Q: The target is bacterial D-ribose pyranase, with this sequence: MLKHIDPILSPELLYALRAMGHRHDIAIVDANFPCDGGDDRLIRLDGVDGPRALEAIIGVFPLEEQEPHVAWRMIAENDPAKILPVFKDYASVLEKSEGKPIELTAVEPDNFKDRVRAAHTVVVTGERRFYGGVILRKGVIAPE

The starting design is a 72-residue minibinder: QSLEDIVRALENEDLTAQEADELFEEMMRLYEEHEAARAGEPDPDAEASDRRFNRAYRRALRAYRRRKRALQ

A model of the two together, with the target as the first chain:
Amino acid sequence: MLKHIDPILSPELLYALRAMGHRHDIAIVDANFPCDGGDDRLIRLDGVDGPRALEAIIGVFPLEEQEPHVAWRMIAENDPAKILPVFKDYASVLEKSEGKPIELTAVEPDNFKDRVRAAHTVVVTGERRFYGGVILRKGVIAPE
Amino acid sequence: QSLEDIVRALENEDLTAQEADELFEEMMRLYEEHEAARAGEPDPDAEASDRRFNRAYRRALRAYRRRKRALQ
Repeated sequence: MLKHIDPILSPELLYALRAMGHRHDIAIVDANFPCDGGDDRLIRLDGVDGPRALEAIIGVFPLEEQEPHVAWRMIAENDPAKILPVFKDYASVLEKSEGKPIELTAVEPDNFKDRVRAAHTVVVTGERRFYGGVILRKGVIAPE
Repeated sequence: QSLEDIVRALENEDLTAQEADELFEEMMRLYEEHEAARAGEPDPDAEASDRRFNRAYRRALRAYRRRKRALQ
């Protein structure tokens, strides 16, 4: 374990987070999300739900601030206005971390899947709720 | 701008991260337009055209991912 580092951040996940550059994306996906079995970007946190994984990641990951869209979710049930409990949980975690509301940009499930395919890092969680994915864009840590 | 043009740009041109992201959003719009245009019953000729489009689209996704990993 490391000082100030959430213990669910495995060595593999810490390596990936440190290796990510500015404007690279990390995807956090539910247990049912279709992922390629041979994909070397996949990091598994099977015993951890989505909000818990997000909390740990956002604790060390600088969110992008210079773009209009920095976090994405799926549209649920063909209704962009439908707000599922899992979306509220993600929004709550981000707001607590950032000190302000962060919009979860709603995109079609196929669009979301393609954003996951293009992401630098994909974290597969034990989240059981449908549509339980979120994507984040990495920002910068400004020099003092 | 066509999907082929996007693939060519992502593979061959010197792009900023923002320019690569703009091409990514455009290719996703093209995909959505393609899917909307193909609503209806399967047709063998339409399926062949669909397969060609989807191969080019997947190539563009891979090119975007490679480009983004190289950019800072």

A: Every structure here is modelled, and every verdict on binding is a prediction drawn from those models, not a measurement.

Q: The first step is Y to T at position 57, in the binder's third helix. The tyrosine hydrogen-bonds to the target's D114 and lies against it. What happens?

A: The replacement is predicted to be very harmful, leaving no reliable bound arrangement. Threonine is probably too short to supply the tyrosine's packing and hydrogen bond.

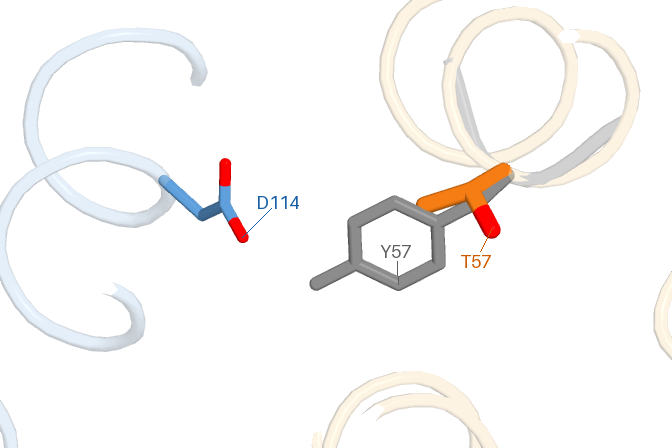
Y to T at position 57, overlaid on the earlier design's pose, with the old side chain gray, the new one orange and target D114 blue. Dashes in these pictures mark polar contacts in a single prediction; only those that persist from model to model count as bonds in the text.

Q: What about Q to R at position 18, D to N at 21, L to I at 61 and L to N at 71? Binder Q18 grazes target R23, D21 pairs with target R137 near E67, L61 rests on target D114 and R117, and L71 has no lasting contact.

A: This ranks far worse, and the model cannot place the binder convincingly. Losing D21's charge may matter, but no replacement is isolated.

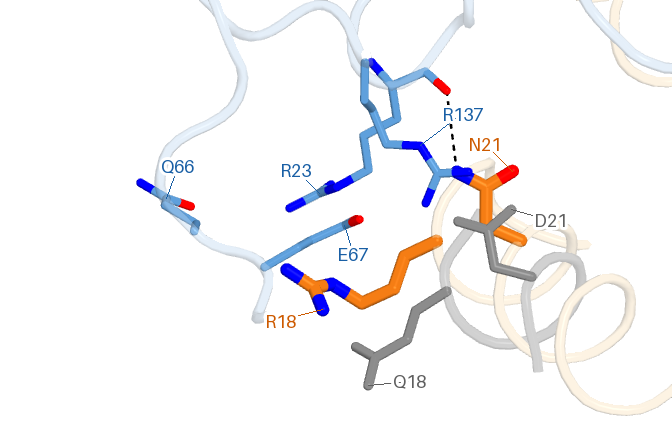
D to N at position 21 and Q to R at 18, with target R23, E67 and R137.

Q: Next is L to R at position 61 and Y to I at 64. These binder residues lie against target D114 and R117, and A118, respectively.

A: The pair ranks much worse, with no dependable pose. Arginine may be repelled by target R117, and isoleucine may cover A118 poorly.

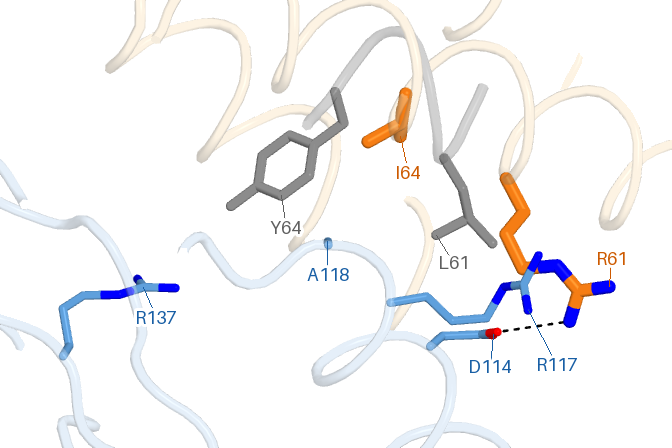
L to R at position 61 and Y to I at 64, with target D114, R117 and A118.

Q: And E to K at position 35, in the second helix? The glutamate has no regular partner on the target.

A: It is predicted to be very helpful and becomes the incumbent. Binder K35 forms a salt bridge with target D110, and binder Y31 settles against that aspartate. Removing a negative charge nearby may matter as much as adding the bridge.

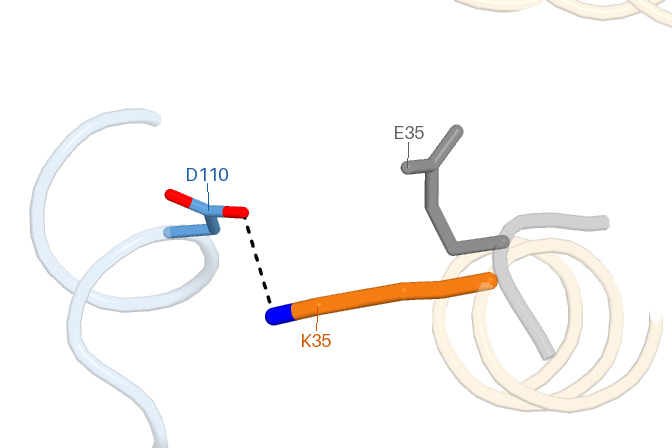
E to K at position 35, with target D110.

Q: Now take L to F at position 61 and R to H at 69. The leucine sits on target D114 and R117, and the arginine hydrogen-bonds to target H120's backbone.

A: The design ranks far worse and has no trustworthy placement. The phenyl ring may crowd the target's helix, though the histidine could also be responsible.

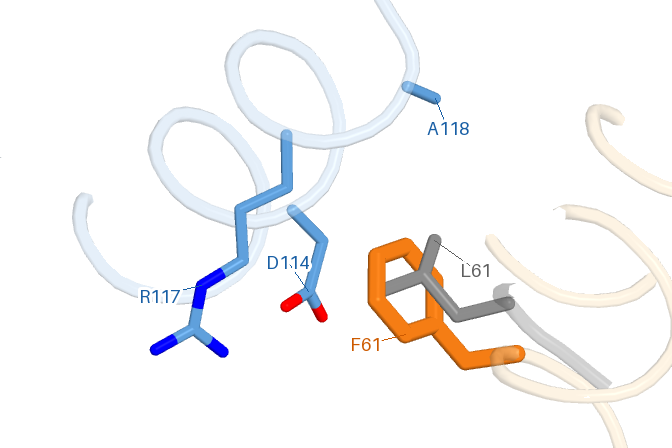
L to F at position 61, with target D114, R117 and A118.

Q: What of R to D at position 58 with L to I at 61? Binder R58 has no stable contact, while L61 touches target D114 and R117.

A: This ranks better, and both are carried forward. Binder D58 makes a salt bridge with target R117, and I61 extends its packing to target A118. Charge matching plausibly contributes, although the effects are not separated.

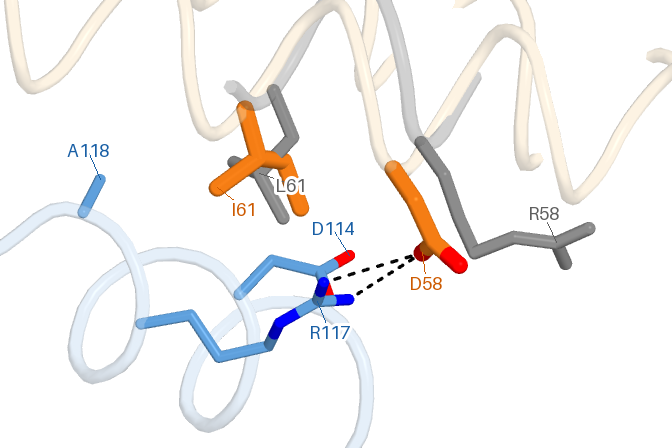
L to I at position 61 and R to D at 58, with target D114, R117 and A118.

Q: Consider A to S at position 17, Q to R at 18, M to L at 28 and Y to K at 31. Binder A17 brushes target R23, Q18 is free, M28 lies on target R115, and Y31 packs and hydrogen-bonds with target D110.

A: The set is predicted to be helpful, giving a new incumbent. Binder S17 and R18 both lean on target R23, and R18 bridges to target E67 despite the like charge beside it. Binder L28 stays on target R115, and K31 pairs with target D114. The new charge pairs are a likely, unisolated cause.

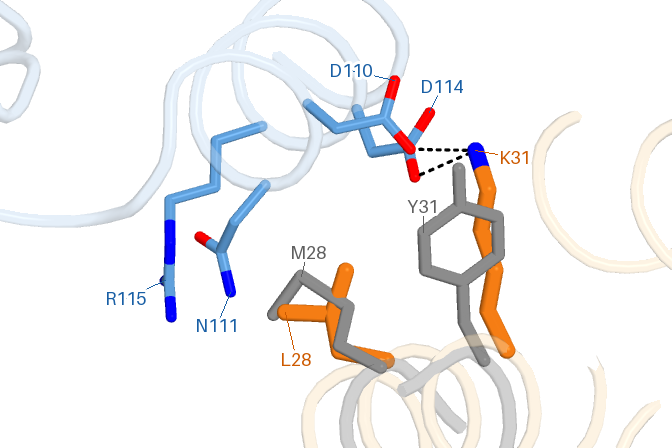
M to L at position 28 and Y to K at 31, with target D110, D114 and R115.

Q: How about E to H at position 25, Y to A at 64, K to R at 68 and Q to N at 72? Binder E25 pairs with target R115, Y64 covers target A118, K68 hydrogen-bonds to target R23's backbone and contacts H24, and Q72 skims that region.

A: Together they rank far worse. Binder H25 only hydrogen-bonds to target R115, A64 loses contact, and R68 keeps its hydrogen bonds but presses on the positive target R137. Binder N72's backbone bond to target R23 apparently cannot offset such losses.

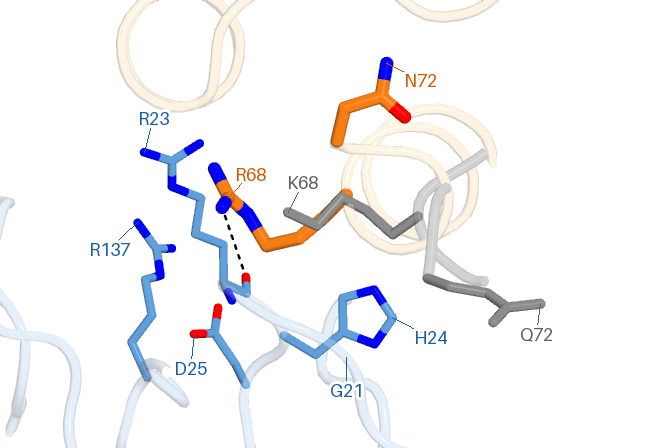
K to R at position 68 and Q to N at 72, with target R23, H24 and R137.

Q: Suppose we take A to R at position 9, E to P at 13, K to N at 35 and P to K at 42. Only binder K35 engages the target, at D110.

A: These are predicted to be harmless, ranking about level, and the incumbent stays. None of the new residues holds a contact. The bridge to target D110 seems dispensable here, suggesting that removing the original glutamate mattered more.

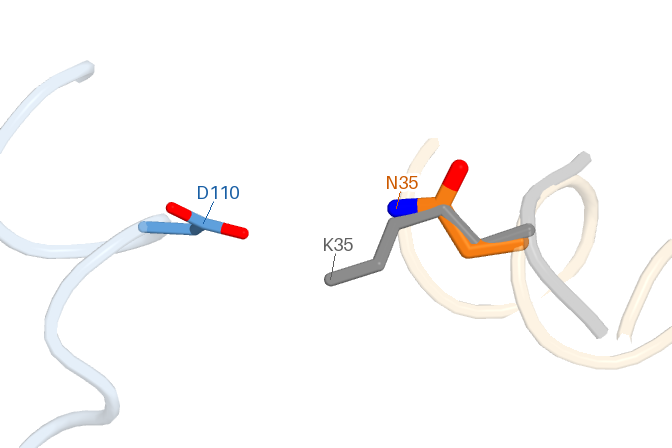
K to N at position 35, with target D110.

Q: Then R to K at position 18, F to L at 24, L to Q at 28 and K to E at 31? Binder R18 meets target R23 and E67, F24 covers target R115 and A118, L28 touches target R115, and K31 pairs with target D114.

A: The combination is predicted to be very harmful. Binder K18 disengages, L24 and Q28 both leave target R115, and E31 faces the like charge of target D114. Thinner packing and repulsion probably add up.

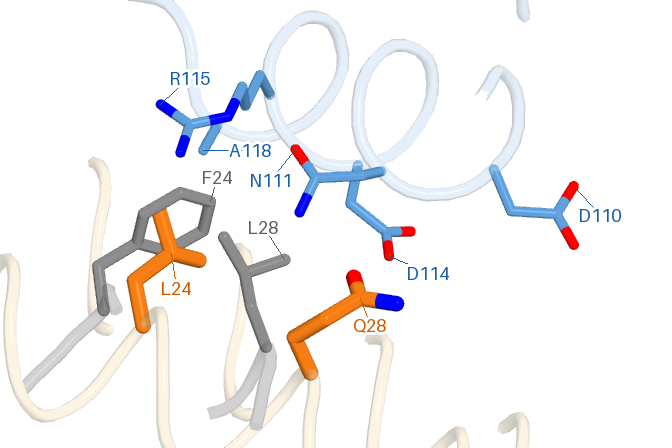
L to Q at position 28 and F to L at 24, with target D114, R115 and A118.

Q: What does K to F at position 68 do alone? The lysine hydrogen-bonds to target R23's backbone, packs on H24 and bonds to it through its own backbone.

A: It ranks worse. The ring lies against target H24 and H120, but those hydrogen bonds vanish, as does binder R18's bridge to target E67. Packing seems a poor substitute for the polar contacts.

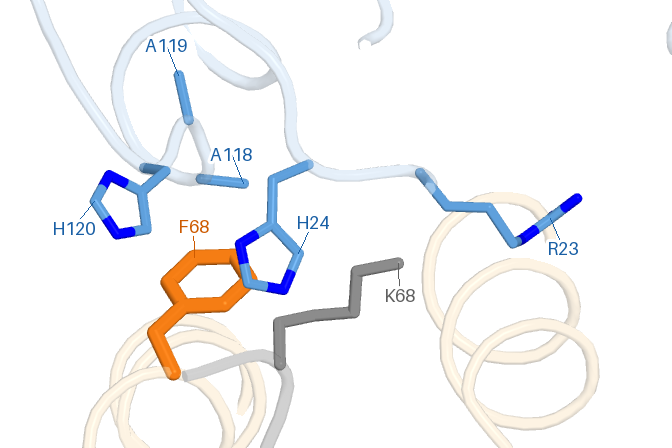
K to F at position 68, with target R23, H24 and H120.

Q: Next come S to Y at position 17, Y to R at 57, Y to S at 64 and R to W at 65. The first three touch target R23, D114 and A118, respectively. Binder R65 lies on target R41 and A118 and bonds to R117's backbone.

A: The result ranks much worse. Binder Y17 gains a hydrogen bond to target R137 and W65 keeps its packing, but R57 sits near the positive target R117 and S64 loses contact. Giving up both original tyrosines may be the main cost.

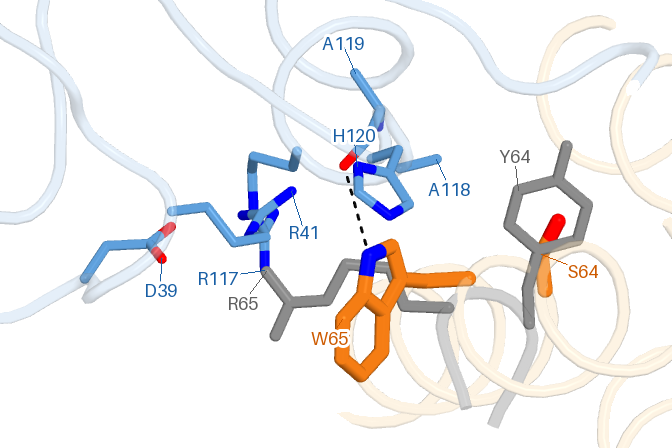
R to W at position 65 and Y to S at 64, with target R41, R117 and A118.

Q: And S to D at position 17, D to A at 21, Y to F at 57 and R to Q at 65? Binder S17 touches target R23, D21 bridges target R23 and R137, Y57 bonds to target D114, and R65 contacts target R41, R117 and A118.

A: This is predicted to be strongly harmful. Binder D17 and A21 hardly reach the target, F57 packs without a hydrogen bond, and Q65 retains just the backbone bond. The lost polar links likely share the blame.

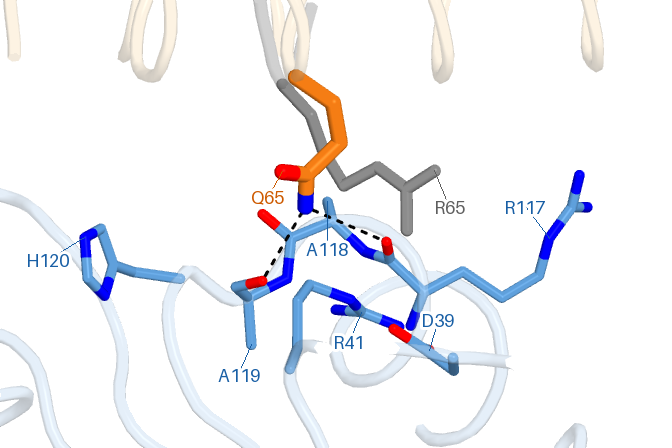
R to Q at position 65, with target R41, R117 and A118.

Q: What about K to Y at position 35, Y to T at 57, D to T at 58 and K to L at 68? The old residues engage target D110, D114, R117, and R23 with H24, in that order.

A: They rank far worse. Binder Y35 loses contact, T57 only grazes target D114, T58 trades its salt bridge for a hydrogen bond, and L68 merely packs on target H24. Threonine at 57, already damaging alone, is a likely contributor.

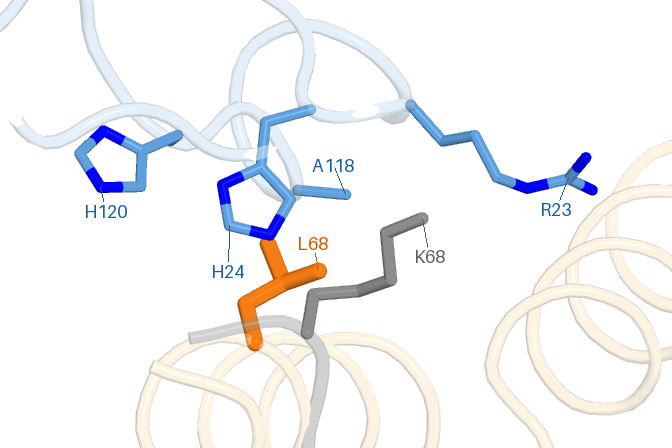
K to L at position 68, with target R23 and H24.

Q: Take L to I at position 23 and K to M at 68. Binder L23 has no steady partner, and K68 engages target R23 and H24.

A: The pair is predicted to be harmful. Binder I23 stays uninvolved, while M68 holds target H24 but loses R23's backbone, presumably for lack of lysine's amino group.

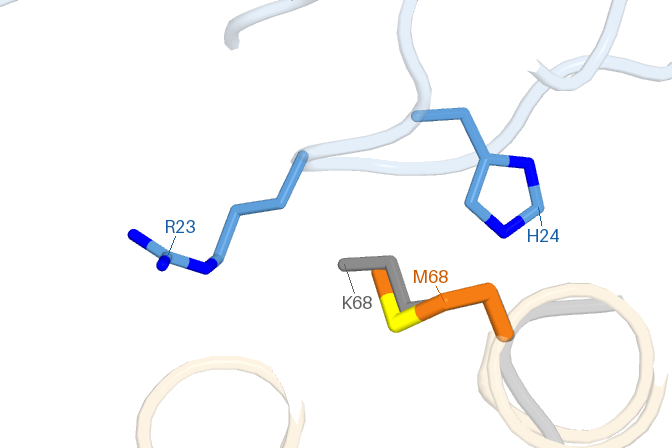
K to M at position 68, with target R23 and H24.

Q: What if K to M at position 68 comes with E to P at 13, S to N at 17 and S to A at 49? Besides K68's contacts, only binder S17 touches the target, at R23.

A: That ranks worse too. Binder N17 adds a hydrogen bond to target H22's backbone, and M68 packs on target H24, A119 and H120. These gains apparently do not make up for the lysine's lost hydrogen bonds.

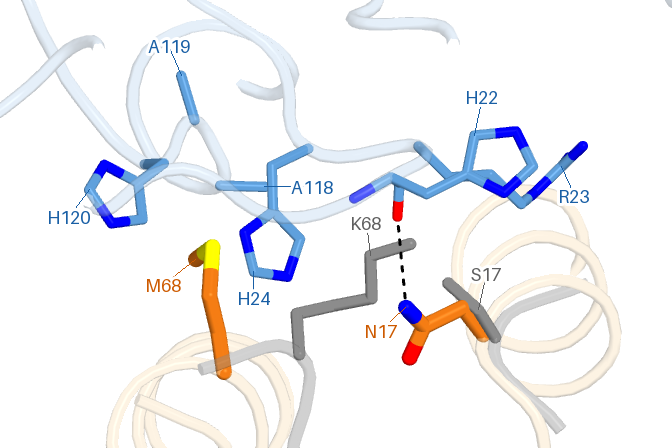
K to M at position 68 and S to N at 17, with target H22, R23, H24 and H120.

Q: Now R to E at position 65 and R to H at 69? Binder R65 packs on target A118 and the like-charged R41 and bonds to R117's backbone. Binder R69 packs and hydrogen-bonds with target H120.

A: The design ranks worse, although binder E65 forms a salt bridge with target R41. Binder H69 scarcely touches the target, and the arginines' packing and backbone bonds were probably worth more.

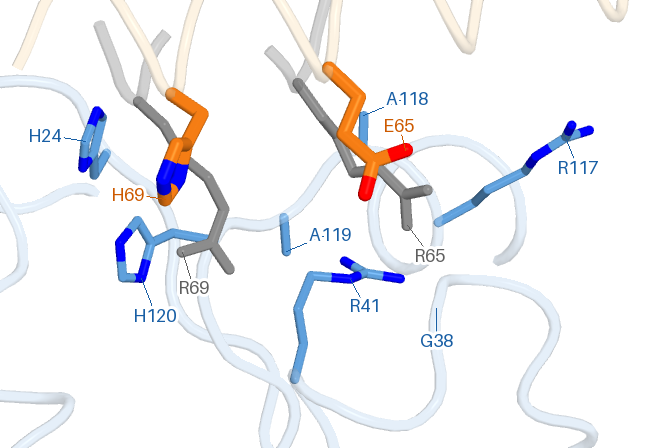
R to E at position 65 and R to H at 69, with target R41, R117 and H120.

Q: And K to Y at position 31, K to N at 35, D to Q at 58 and R to S at 65? The first three form salt bridges with target D114, D110 and R117, and binder R65 spans target R41, R117 and A118.

A: The set is predicted to be very harmful. Those bridges disappear, leaving binder Q58 hydrogen-bonded to target R117 and S65 against target A118. Since asparagine at 35 was tolerated earlier, the other replacements are likelier causes.

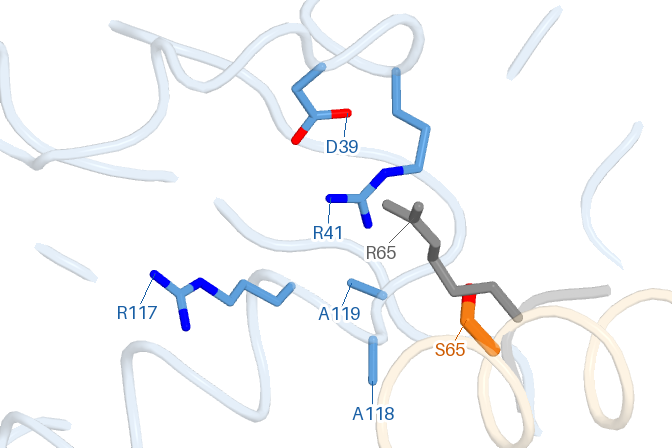
R to S at position 65, with target R41, R117 and A118.

Q: Which design is best overall?

A: The incumbent, carrying S17, R18, L28, K31, K35, D58 and I61, ranks far better than the start and has a confidently predicted interface: QSLEDIVRALENEDLTSREADELFEEMLRLKEEHKAARAGEPDPDAEASDRRFNRAYDRAIRAYRRRKRALQ

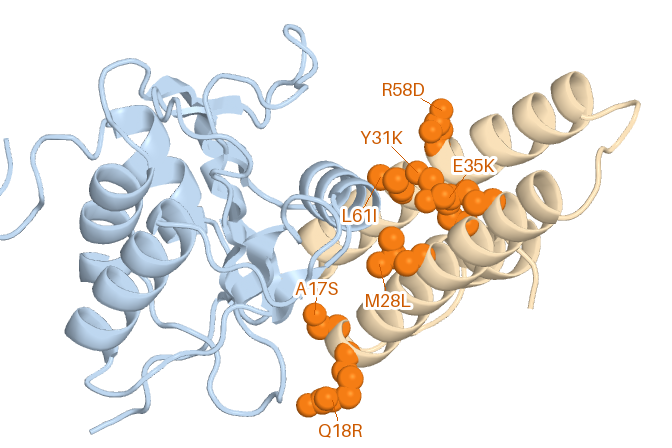
The final complex, with the target pale blue, the binder pale orange and side chains that differ from the start as orange spheres.

Q: What does this target want from a binder?

A: The predictions favor packing along the target's helix from D110 to A118, surrounded by matched charges. The clearest single-position evidence supports tyrosine at binder 57 against target D114, lysine at 68 beside target R23 and H24, and lysine over glutamate at 35, where asparagine also seems tolerated.

Grouped replacements suggest keeping binder F24, L28, I61 and Y64 for packing, and R65 and R69 for reaching the target's backbone. They also favor acids at binder 21, 25 and 58, facing target arginines, and bases at 18 and 31, facing target E67 and D114.

The predictions argue against shrinking the aromatic residues, putting a ring or positive charge at 61, placing acids at 31 or 35, and trading K68's hydrogen bonds for hydrophobic packing.